The target is an ArnR1-like winged helix-turn-helix domain-containing protein from unclassified Theionarchaea: MAQKRRLRILAGRVATREILETIVESERAQYKDFIGYASISSINLRLREMETCGLIEHHMSREEKREEWYTPTEAGIQFSKQLKQIDELDERISQE

The starting binder is an antibody Fv, with VH and VL each numbered sequentially: VH: QVQLQQSGPELVKPGASVKMSCKASGYTFTIKYMGWVKQRTGQGLEWIGEIVFKNGDTYYNEKFKDKATLTADKSSNTAYMQLSSLTSEDSAVYFCARWRAIFGEAFVYWGQGTTVTVSS VL: DIELTQSPASLSASVGETVTITCRASGNINGYLAWYQQKQGKSPQLLVYKASNLMDGVPSRFSGSGSGTQYSLKINSLQPEDFGSYYCQHAYGLYPTTFGGGTKLEIK

Here is the predicted structure of the unmutated complex.
């Protein structure tokens, strides 16, 4: 059933924060919205990891146009808030 | 709590245009999308289209692309719909509605409706 | 575009009866189907999202089910406040979204 779900590890991966925040803020993000956050292979891996952890849902239309988009889950929204809190703490520590 | 407040009823003549508004308020102050739905008396619901507040992008049901024009004002959290070249077929209640991703993109918030009556 | 065929178009039933309303999609919508209730003169109200999840405050006598192209809304032990119109909707795919034709549920 549930694989090792290592949110702590995922939080430290490149592009996790940027991709998740983009999905949470837009509620309907497309792959093009993530270009530039990391290498393509890293972006693809992050998306798979976030979906596996239940933070996002991946959607694809195959019939009319090839459309692909991502939506957040409740857990994804909560995790995004926690990542922002960590960033805020880091900023305070850096100013000291 | 999100609330969608629509402008009042409109009585208009055939061939005219009408512009209605939908203002979002509540604890979620940045509304990002607004959809519009038509309902003729005693009939079903028809999706008209959607506007994206951030950049003004619009998406229309093909049936309504030459009838409806969607605009938005980010600073007031207000979406607008203009209907042009009105006919009796346009007499209906028009709802604004907002979906949420966590509810499967279903319309969770609805305005109270704006009644448009086109009379000769 | 996905078309939704909702049936029946109208239904008469008595308080205490159990009724089922169906919605068939012209293509697979992967459970992304919503059900709405609309009382006369009021805005639609979301009852069920993602086929089977009830919104908070919706009585447990309502239940949604289905997958693929076939979906239903069941109302056990009808109450006077359940009479009105019901609509299914699919939102899977960015645009367009579509509604079923509706079911008017009237008291017998």
């Amino acid at each position: 059933m549930a694989q090792k779900r290592r949110l702590r590890i995922l939080a430290g991966r490149v592009a996790t924060r940027e991709i998740l925040e983009t999905i949470v803020e837009s509620e309907r993000a497309q792959y093009k919205d993530f270009i530039g956050y990391a290498s393509i292979s890293s972006i693809n891996l992050r998306l798979r990891e976030m979906e596996t952890c239940g933070l996002i849902e991946h959607h694809m239309s195959r019939e009319e146009k090839r459309e692909e988009w991502y939506t957040p889950t409740e857990a994804g929204i909560q995790f995004s808030k926690q990542l922002k809190q960590i960033d805020e703490l880091d900023e305070r520590i850096s100013q000291e | 709590q999100v609330q969608l407040q629509q402008s009042g009823p409109e009585l208009v003549k055939p061939g005219a245009s009408v512009k209605m508004s939908c203002k979002a308020s509540g604890y979620t102050f940045t509304i990002k999308y607004m959809g519009w739905v038509k309902q003729r008396t005693g009939q079903g619901l028809e999706w008209i289209g959607e506007i994206v507040f951030k950049n003004g992008d619009t998406y229309y049901n093909e049936k309504f692309k030459d009838k409806a024009t969607l605009t938005a004002d980010k600073s007031s959290n207000t979406a607008y719909m203009q209907l042009s070249s009105l006919t009796s077929e346009d007499s209906a209640v028009y709802f604004c509605a907002r979906w949420r991703a966590i509810f499967g993109e279903a319309f969770v918030y609805w305005g109270q409706g704006t009644t448009v009556t086109v009379s000769s | 575009d996905i078309e939704l065929t909702q049936s029946p178009a109208s239904l008469s039933a008595s308080v205490g009866e159990t009724v089922t309303i169906t919605c068939r999609a012209s293509g697979n919508i992967n459970g992304y189907l919503a059900w709405y209730q609309q009382k006369q003169g009021k805005s639609p109200q979301l009852l069920v999202y993602k086929a089977s999840n009830l919104m908070d405050g919706v009585p447990s006598r309502f239940s949604g089910s289905g997958s693929g192209t076939q979906y239903s809304l069941k109302i056990n032990s009808l109450q006077p406040e359940d009479f009105g119109s019901y609509y299914c909707q699919h939102a899977y795919g960015l645009y367009p979204t579509t509604f079923g034709g509706g079911t008017k549920l009237e008291i017998k």

The site centres on a target loop carrying Glu27 and Arg28, opposite charges side by side, just after the helical residues Glu25 and Ser26. Strands contribute Glu57, His59, Trp69, Thr71 and Pro72, and another helix adds Glu74. In the starting model, VH surrounds the charged loop, while VL reaches Arg28 and the strands. All structures here are computed, and the verdicts on binding come from assessing those models, with nothing measured at the bench.

## Trial 1: VH Glu105 to Tyr

VH Glu105, in CDR-H3, forms a salt bridge with target Arg28 and a hydrogen bond with target Trp69. Does changing glutamate 105 to tyrosine give better affinity? No, predicted affinity is far poorer. The variant has no reliable placement on the target, perhaps because a bulky neutral ring suits this spot less than a carboxylate does.

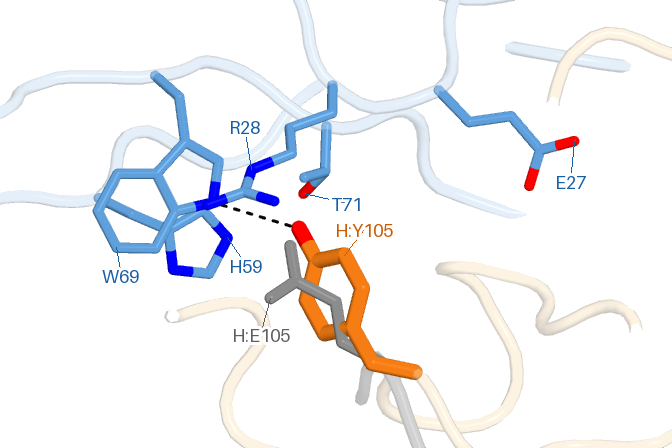
VH glutamate 105 to tyrosine near target Arg28 and Trp69, with the old side chain gray, the new one orange and target residues blue. Dashes in these pictures mark polar contacts in a single prediction; the text goes by what most predictions agree on, which may be fewer bonds.

## Trial 2: VH Ile102 to Arg

Also in CDR-H3, VH Ile102 rests against target Glu74. Would swapping isoleucine 102 to arginine improve the binder? No, it is a large predicted setback. Arginine beside glutamate looks attractive on paper, but no dependable complex emerges. The position may need compact, nonpolar packing more than an opposite charge.

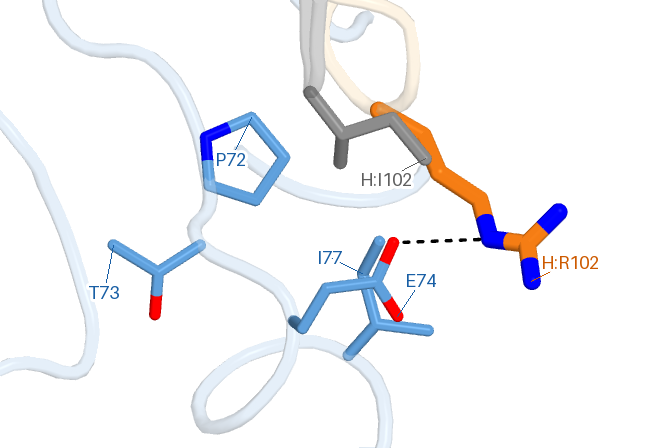
VH isoleucine 102 to arginine, near target Glu74 and Ile77.

## Trial 3: VH Arg100 to Asn

VH Arg100, in CDR-H3, lies against target Glu27 and forms a salt bridge with it. Is binding lower or higher after changing arginine 100 to asparagine? Much lower, by prediction, and the binding geometry becomes uncertain. Asparagine is short and neutral, so it probably cannot replace either interaction.

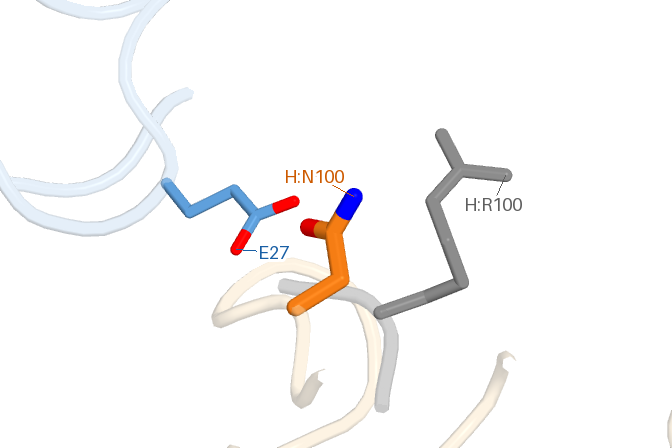
VH arginine 100 to asparagine, with target Glu27.

## Trial 4: VH Arg100 to Gln

The parent sequence, meaning the best design so far, still pairs VH Arg100 with target Glu27. Is arginine 100 to glutamine an upgrade? No, it is a steep predicted downgrade, again without a trustworthy complex. Glutamine reaches farther than asparagine, which suggests that a little more length cannot make up for the missing charge.

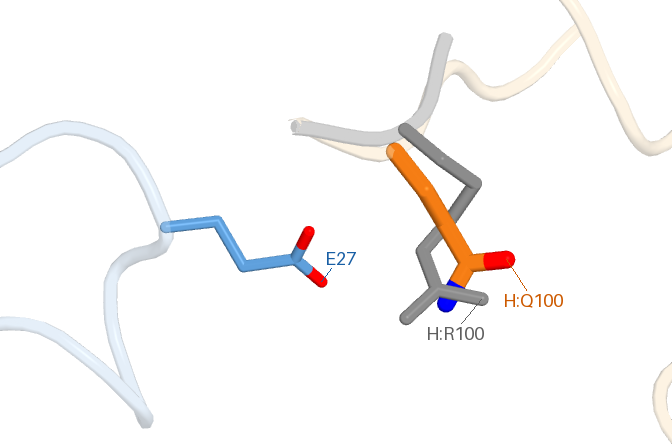
VH arginine 100 to glutamine, with target Glu27.

## Trial 5: VH Ala101 to Lys

VH Ala101 nestles against target Glu27, Thr71 and Pro72, and its backbone hydrogen-bonds to Glu27. Does changing alanine 101 to lysine strengthen, weaken or preserve binding? It greatly weakens it, by the computed estimate. The model cannot settle on a placement, plausibly because a space that fits a methyl group has no room for lysine.

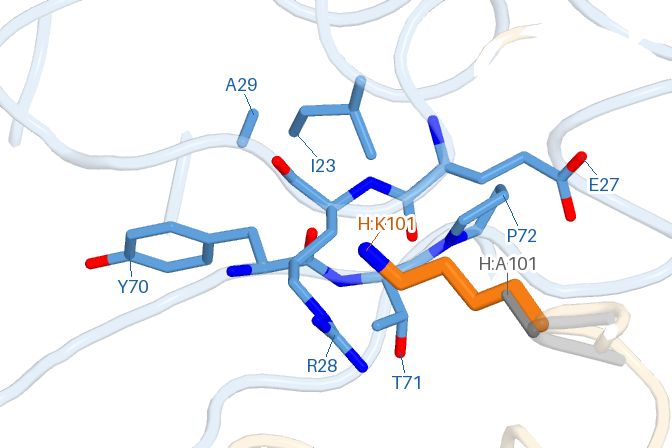
VH alanine 101 to lysine, laid onto the earlier design's pose among target Glu27, Thr71 and Pro72.

## Trial 6: VH Ile102 to His

VH Ile102 still leans on target Glu74. Does changing isoleucine 102 to histidine give better affinity than the parent sequence has? No, expected affinity is far poorer, and the new contacts cannot be read reliably. Histidine and arginine are both more polar than isoleucine and differently shaped, so either property could be responsible.

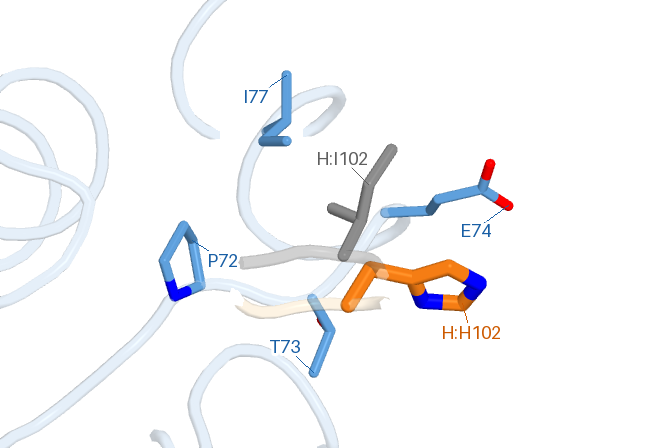
VH isoleucine 102 to histidine, near target Glu74 and Ile77.

## Trial 7: VL Tyr95 to Gly

VL Tyr95, in CDR-L3, hydrogen-bonds to target Arg28. Would trading the parent sequence for the tyrosine 95 to glycine variant improve the binder? Yes, it is a predicted improvement, and VL Gly95 is carried forward.

Glycine makes no lasting target contact. VH Ala101 also loses target Pro72, and VL Tyr32 loses target Glu57 and His59, so the contacts do not explain the gain. Removing the ring or freeing the backbone may let CDR-L3 sit more comfortably.

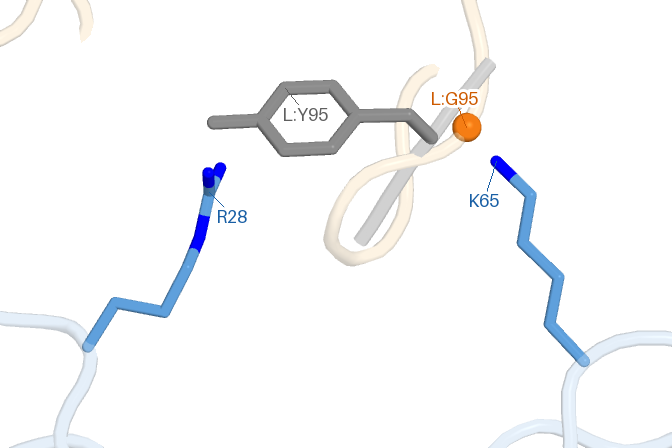
VL tyrosine 95 to glycine, with target Arg28 and Lys65.

## Trial 8: VH Arg100 to Glu

In the new parent sequence, VH Arg100 keeps its packing and salt bridge with target Glu27. Is binding lower or higher after changing arginine 100 to glutamate? Modelled binding is far lower, with no convincing arrangement of the partners. The substitution reverses the charge, probably turning attraction to Glu27 into repulsion.

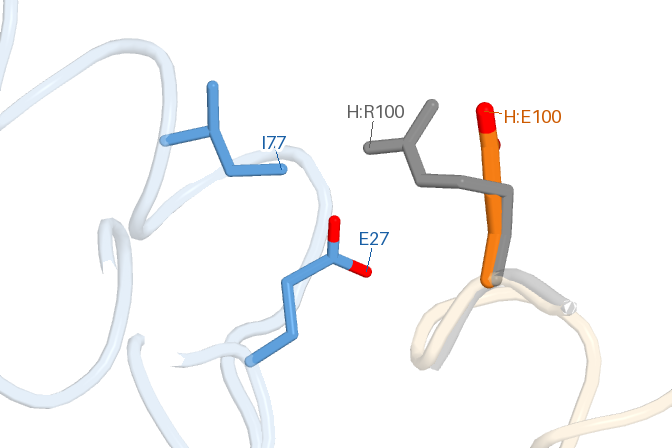
VH arginine 100 to glutamate, with target Glu27 and Ile77.

## Trial 9: VH Lys32 to Arg

VH Lys32, in CDR-H1, touches target Glu25. Is lysine 32 to arginine an upgrade? No, it is more of a sidegrade, with about the same predicted binding, so lysine stays. Arginine touches target Ser26 as well as Glu25, to no clear benefit. Both side chains are long and positive, and they seem to serve equally well here.

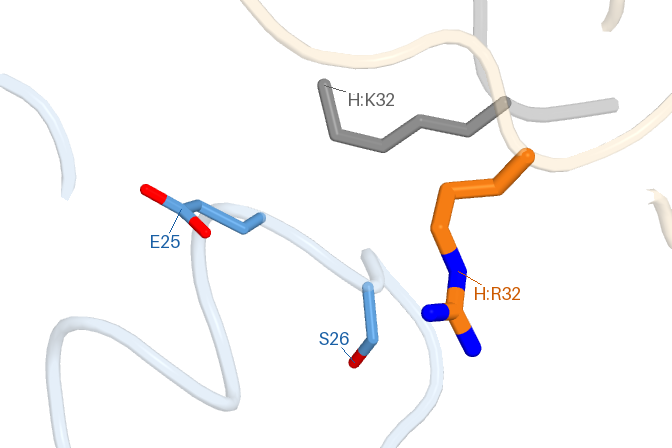
VH lysine 32 to arginine, beside target Glu25 and Ser26.

## Trial 10: VH Glu105 to Gly

At this stage, VH Glu105 meets the target through its salt bridge with Arg28. Does changing glutamate 105 to glycine strengthen, weaken or preserve binding? The prediction is that it weakens it sharply, leaving the binder's placement in doubt. Since both a large ring and no side chain fare badly, the carboxylate probably matters, although glycine may also loosen CDR-H3.

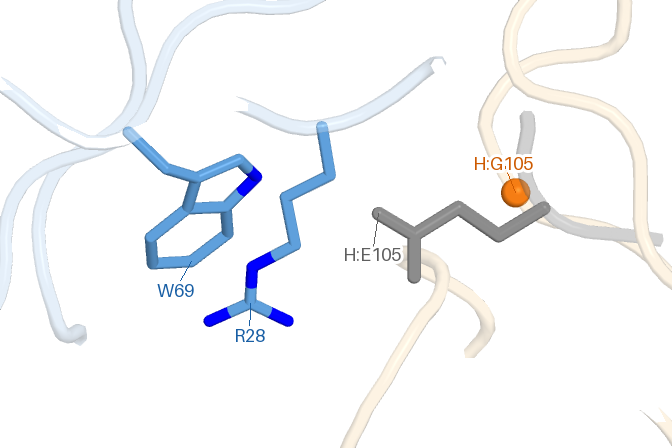
VH glutamate 105 to glycine, with target Arg28 and Trp69.

## Trial 11: VH Trp99 to Tyr

VH Trp99, in CDR-H3, lies across target Glu27 and Arg28. Does changing tryptophan 99 to tyrosine give better affinity? No, predicted affinity is poorer. Tyrosine touches and hydrogen-bonds to Arg28, and VH Tyr33 gains a hydrogen bond to that residue's backbone, but position 99 no longer covers Glu27. The broader indole ring appears to be worth more than the added bonds.

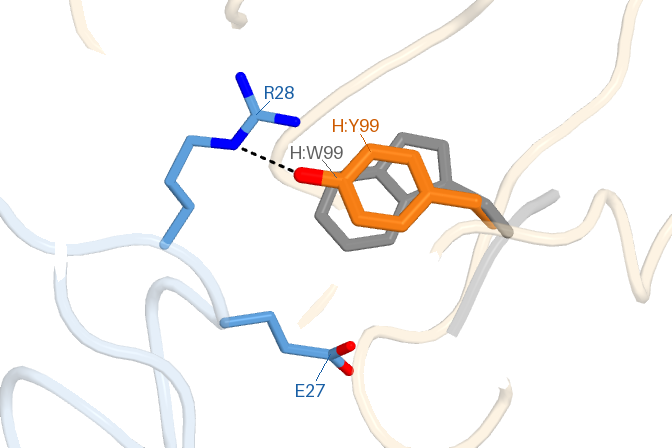
VH tryptophan 99 to tyrosine, with target Glu27 and Arg28.

## Trial 12: VH Trp99 to Asn

With VH Trp99 still spanning target Glu27 and Arg28, would switching tryptophan 99 to asparagine improve the binder? No, the computed setback is large. Asparagine only grazes the pair, and the VL Gly93 backbone loses its hydrogen bond to Arg28, although VH Tyr33 now touches both target residues. The decline from tryptophan through tyrosine to asparagine suggests that this position depends on a broad packing surface.

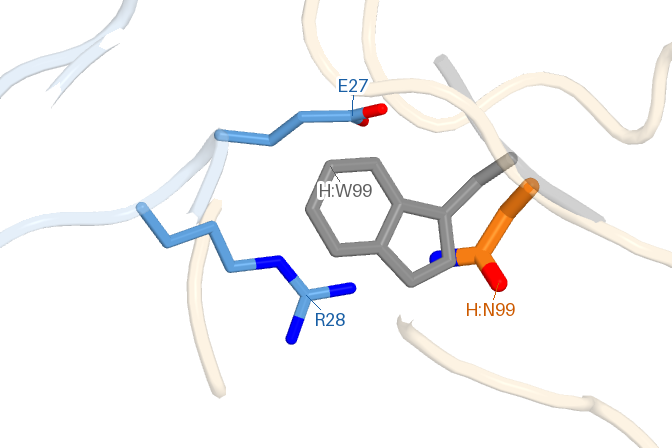
VH tryptophan 99 to asparagine, with target Glu27 and Arg28.

## Trial 13: VL Ala91 to Pro

VL Ala91, in CDR-L3, has no consistent contact with the target. Is binding lower or higher after changing alanine 91 to proline? Higher, by prediction, so VL Pro91 joins Gly95 in the parent sequence.

Proline makes no regular contact either, but the interface rearranges. VH Lys32, Tyr33 and Ala101 gain packing against target Ser26, Arg28 and Pro72, respectively. Meanwhile VL Tyr92 lets go of target His59, and VH Glu105 loses its salt bridge with target Arg28, so that bridge is apparently dispensable here. Proline restricts the backbone and may act by reshaping CDR-L3.

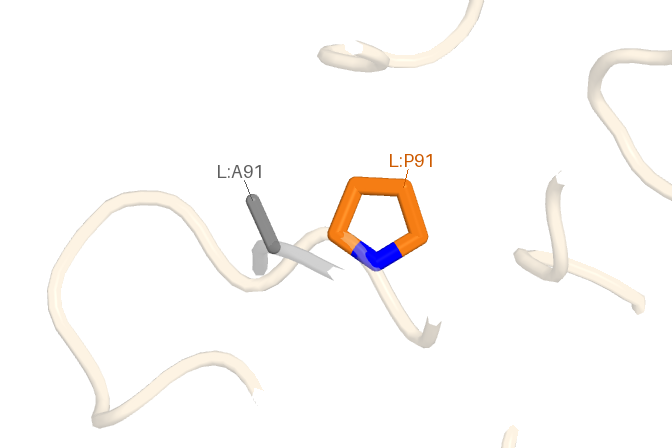
VL alanine 91 to proline, with no target residue close enough to draw.

## Trial 14: VH Arg100 to Tyr

VH Arg100 remains pressed against target Glu27, with their charges paired. Is arginine 100 to tyrosine an upgrade? No, it is a major predicted downgrade, and the complex is poorly defined. Tyrosine offers bulk and a hydroxyl group, but like asparagine, glutamine and glutamate it lacks a positive charge, which is the likeliest shared problem.

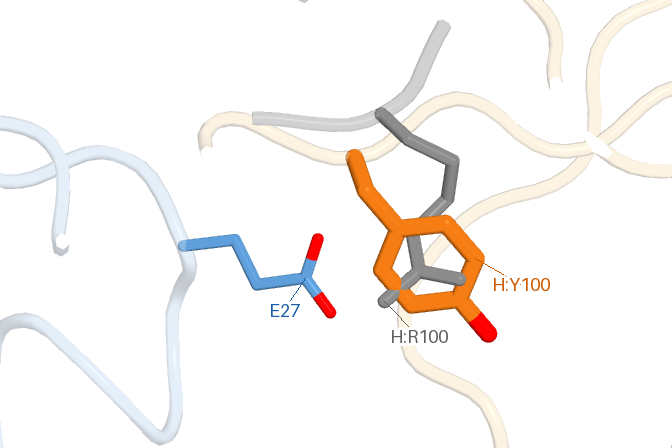
VH arginine 100 to tyrosine, with target Glu27.

## Trial 15: VH Tyr33 to Asp

VH Tyr33, in CDR-H1, hydrogen-bonds to the backbone of target Ser26 and rests on target Arg28. Does changing tyrosine 33 to aspartate strengthen, weaken or preserve binding? It weakens it severely, by the modelled estimate.

Aspartate scarcely reaches Arg28, and the binder shifts. VH Lys32 loses its hydrogen bond to the backbone of target Glu25, VH Arg98 its salt bridge with target Glu27, and VH Glu105 its contact with target Thr71. The ring seems to help hold the wider interface in position.

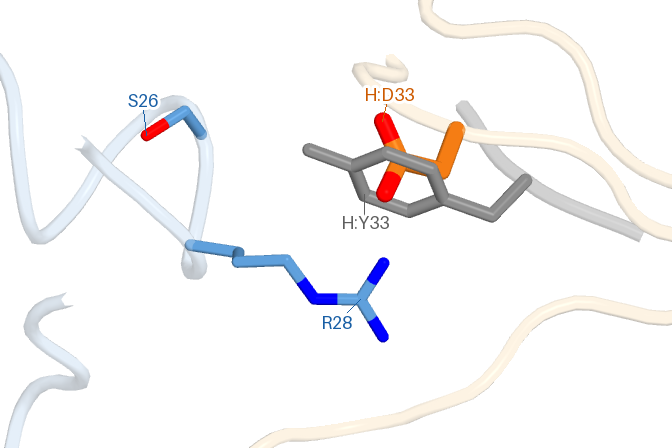
VH tyrosine 33 to aspartate, with target Ser26 and Arg28.

## Trial 16: VL Lys50 to His

VL Lys50, in CDR-L2, forms a salt bridge with target Glu57. Does changing lysine 50 to histidine give better affinity? No, computed affinity is far poorer, and no clear binding mode remains. Histidine is shorter and mostly uncharged at neutral pH, so it is probably a weak partner for the glutamate.

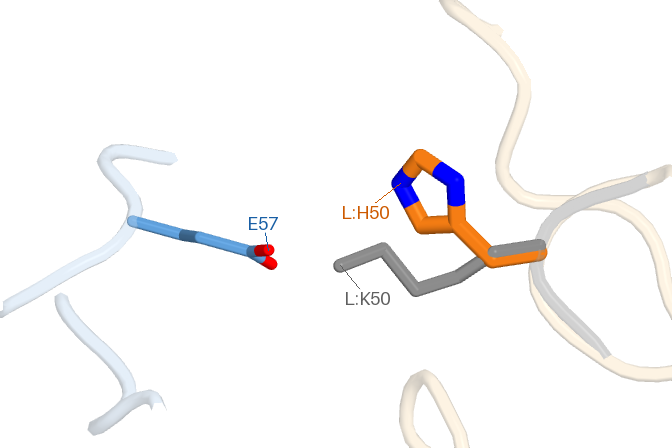
VL lysine 50 to histidine, laid onto the earlier design's pose beside target Glu57.

## Trial 17: VL Asn28 to Trp

VL Asn28, in CDR-L1, hydrogen-bonds through its backbone to target Arg62. Would the asparagine 28 to tryptophan variant improve on the parent sequence? No, it is a predicted setback. Tryptophan only brushes Arg62 and the backbone bond is gone, though VL Tyr92 gains a hydrogen bond to target Ser61. A bulky side chain may disturb even a backbone contact by moving the loop.

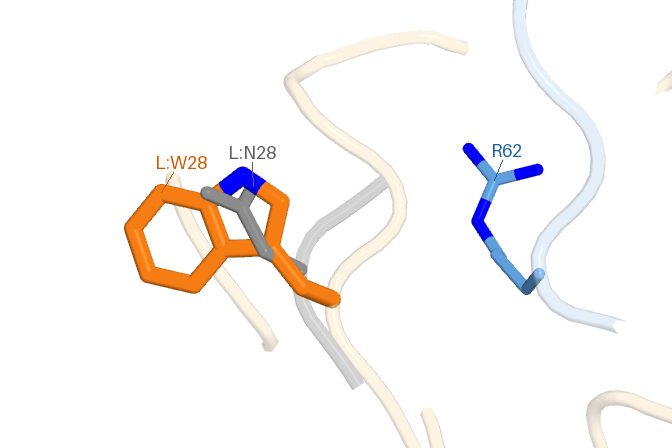
VL asparagine 28 to tryptophan, with target Arg62.

## Trial 18: VL Pro96 to Thr

VL Pro96, in CDR-L3, makes no sustained contact with the target. Is binding lower or higher after changing proline 96 to threonine? Predicted binding is higher, and VL Thr96 is kept.

Threonine has no steady target partner either. Nearby, VL Leu94 gains packing against target Glu67, while VL Tyr92 leaves target Ser61 and the VL Gly93 backbone loses its bond to target Arg28. This mixed exchange does not clearly explain the gain, though releasing proline's constraint may help seat Leu94.

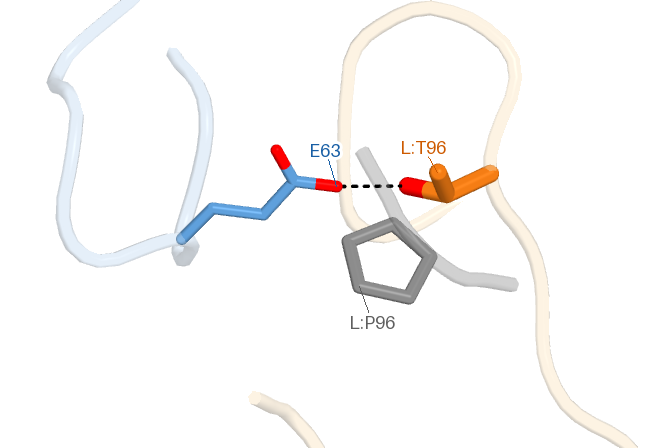
VL proline 96 to threonine, with target Glu63.

## The resulting design

The best design overall combines VL alanine 91 to proline, tyrosine 95 to glycine and proline 96 to threonine: VH: QVQLQQSGPELVKPGASVKMSCKASGYTFTIKYMGWVKQRTGQGLEWIGEIVFKNGDTYYNEKFKDKATLTADKSSNTAYMQLSSLTSEDSAVYFCARWRAIFGEAFVYWGQGTTVTVSS VL: DIELTQSPASLSASVGETVTITCRASGNINGYLAWYQQKQGKSPQLLVYKASNLMDGVPSRFSGSGSGTQYSLKINSLQPEDFGSYYCQHPYGLGTTTFGGGTKLEIK

It is predicted to bind far better than the starting design, and its interface is modelled with confidence.

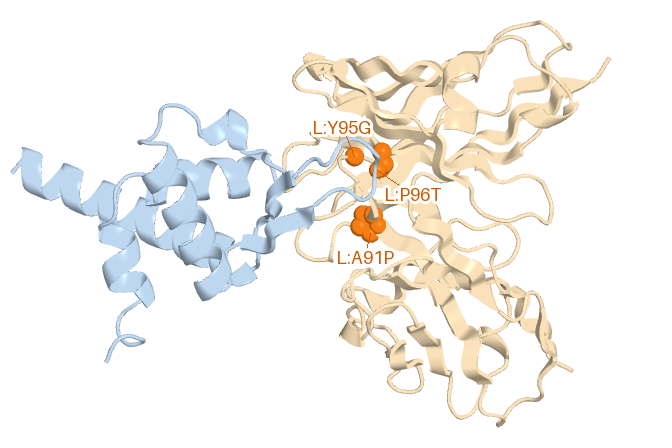
The whole final complex, with the target pale blue, the binder pale orange and side chains that differ from the start as orange spheres.

## What this target wants from a binder

The predictions favor matched charges and aromatic cover around target Glu27 and Arg28. VH Arg100 supplies positive charge to Glu27, VH Trp99 lays a broad ring over both residues, and VH Tyr33 rests on Arg28 while bonding to the target's Ser26 backbone. VH Arg98 and Glu50 add salt bridges to Glu27 and Arg28, respectively, though no trial varies them.

Around that core, they favor a small residue at VH 101, nonpolar isoleucine at VH 102, glutamate at VH 105 beside target Trp69 and Thr71, and lysine at VL 50 facing target Glu57. Either lysine or arginine serves at VH 32. They disfavor removing the charges at VH 100, VH 105 or VL 50, shrinking the aromatics at VH 33 or 99, and putting tryptophan at VL 28. Adding a charge merely because its opposite lies nearby also fares poorly at VH 33, 101 and 102.

The predicted gains all come from CDR-L3, where VL Pro91, Gly95 and Thr96 flank Leu94, which touches target Arg28, Gln30, Glu67 and Trp69. None of the three holds the target directly, so their benefit probably lies in loop shape. For this site, the predictions favor keeping the charged and aromatic anchors and tuning the loop beside them.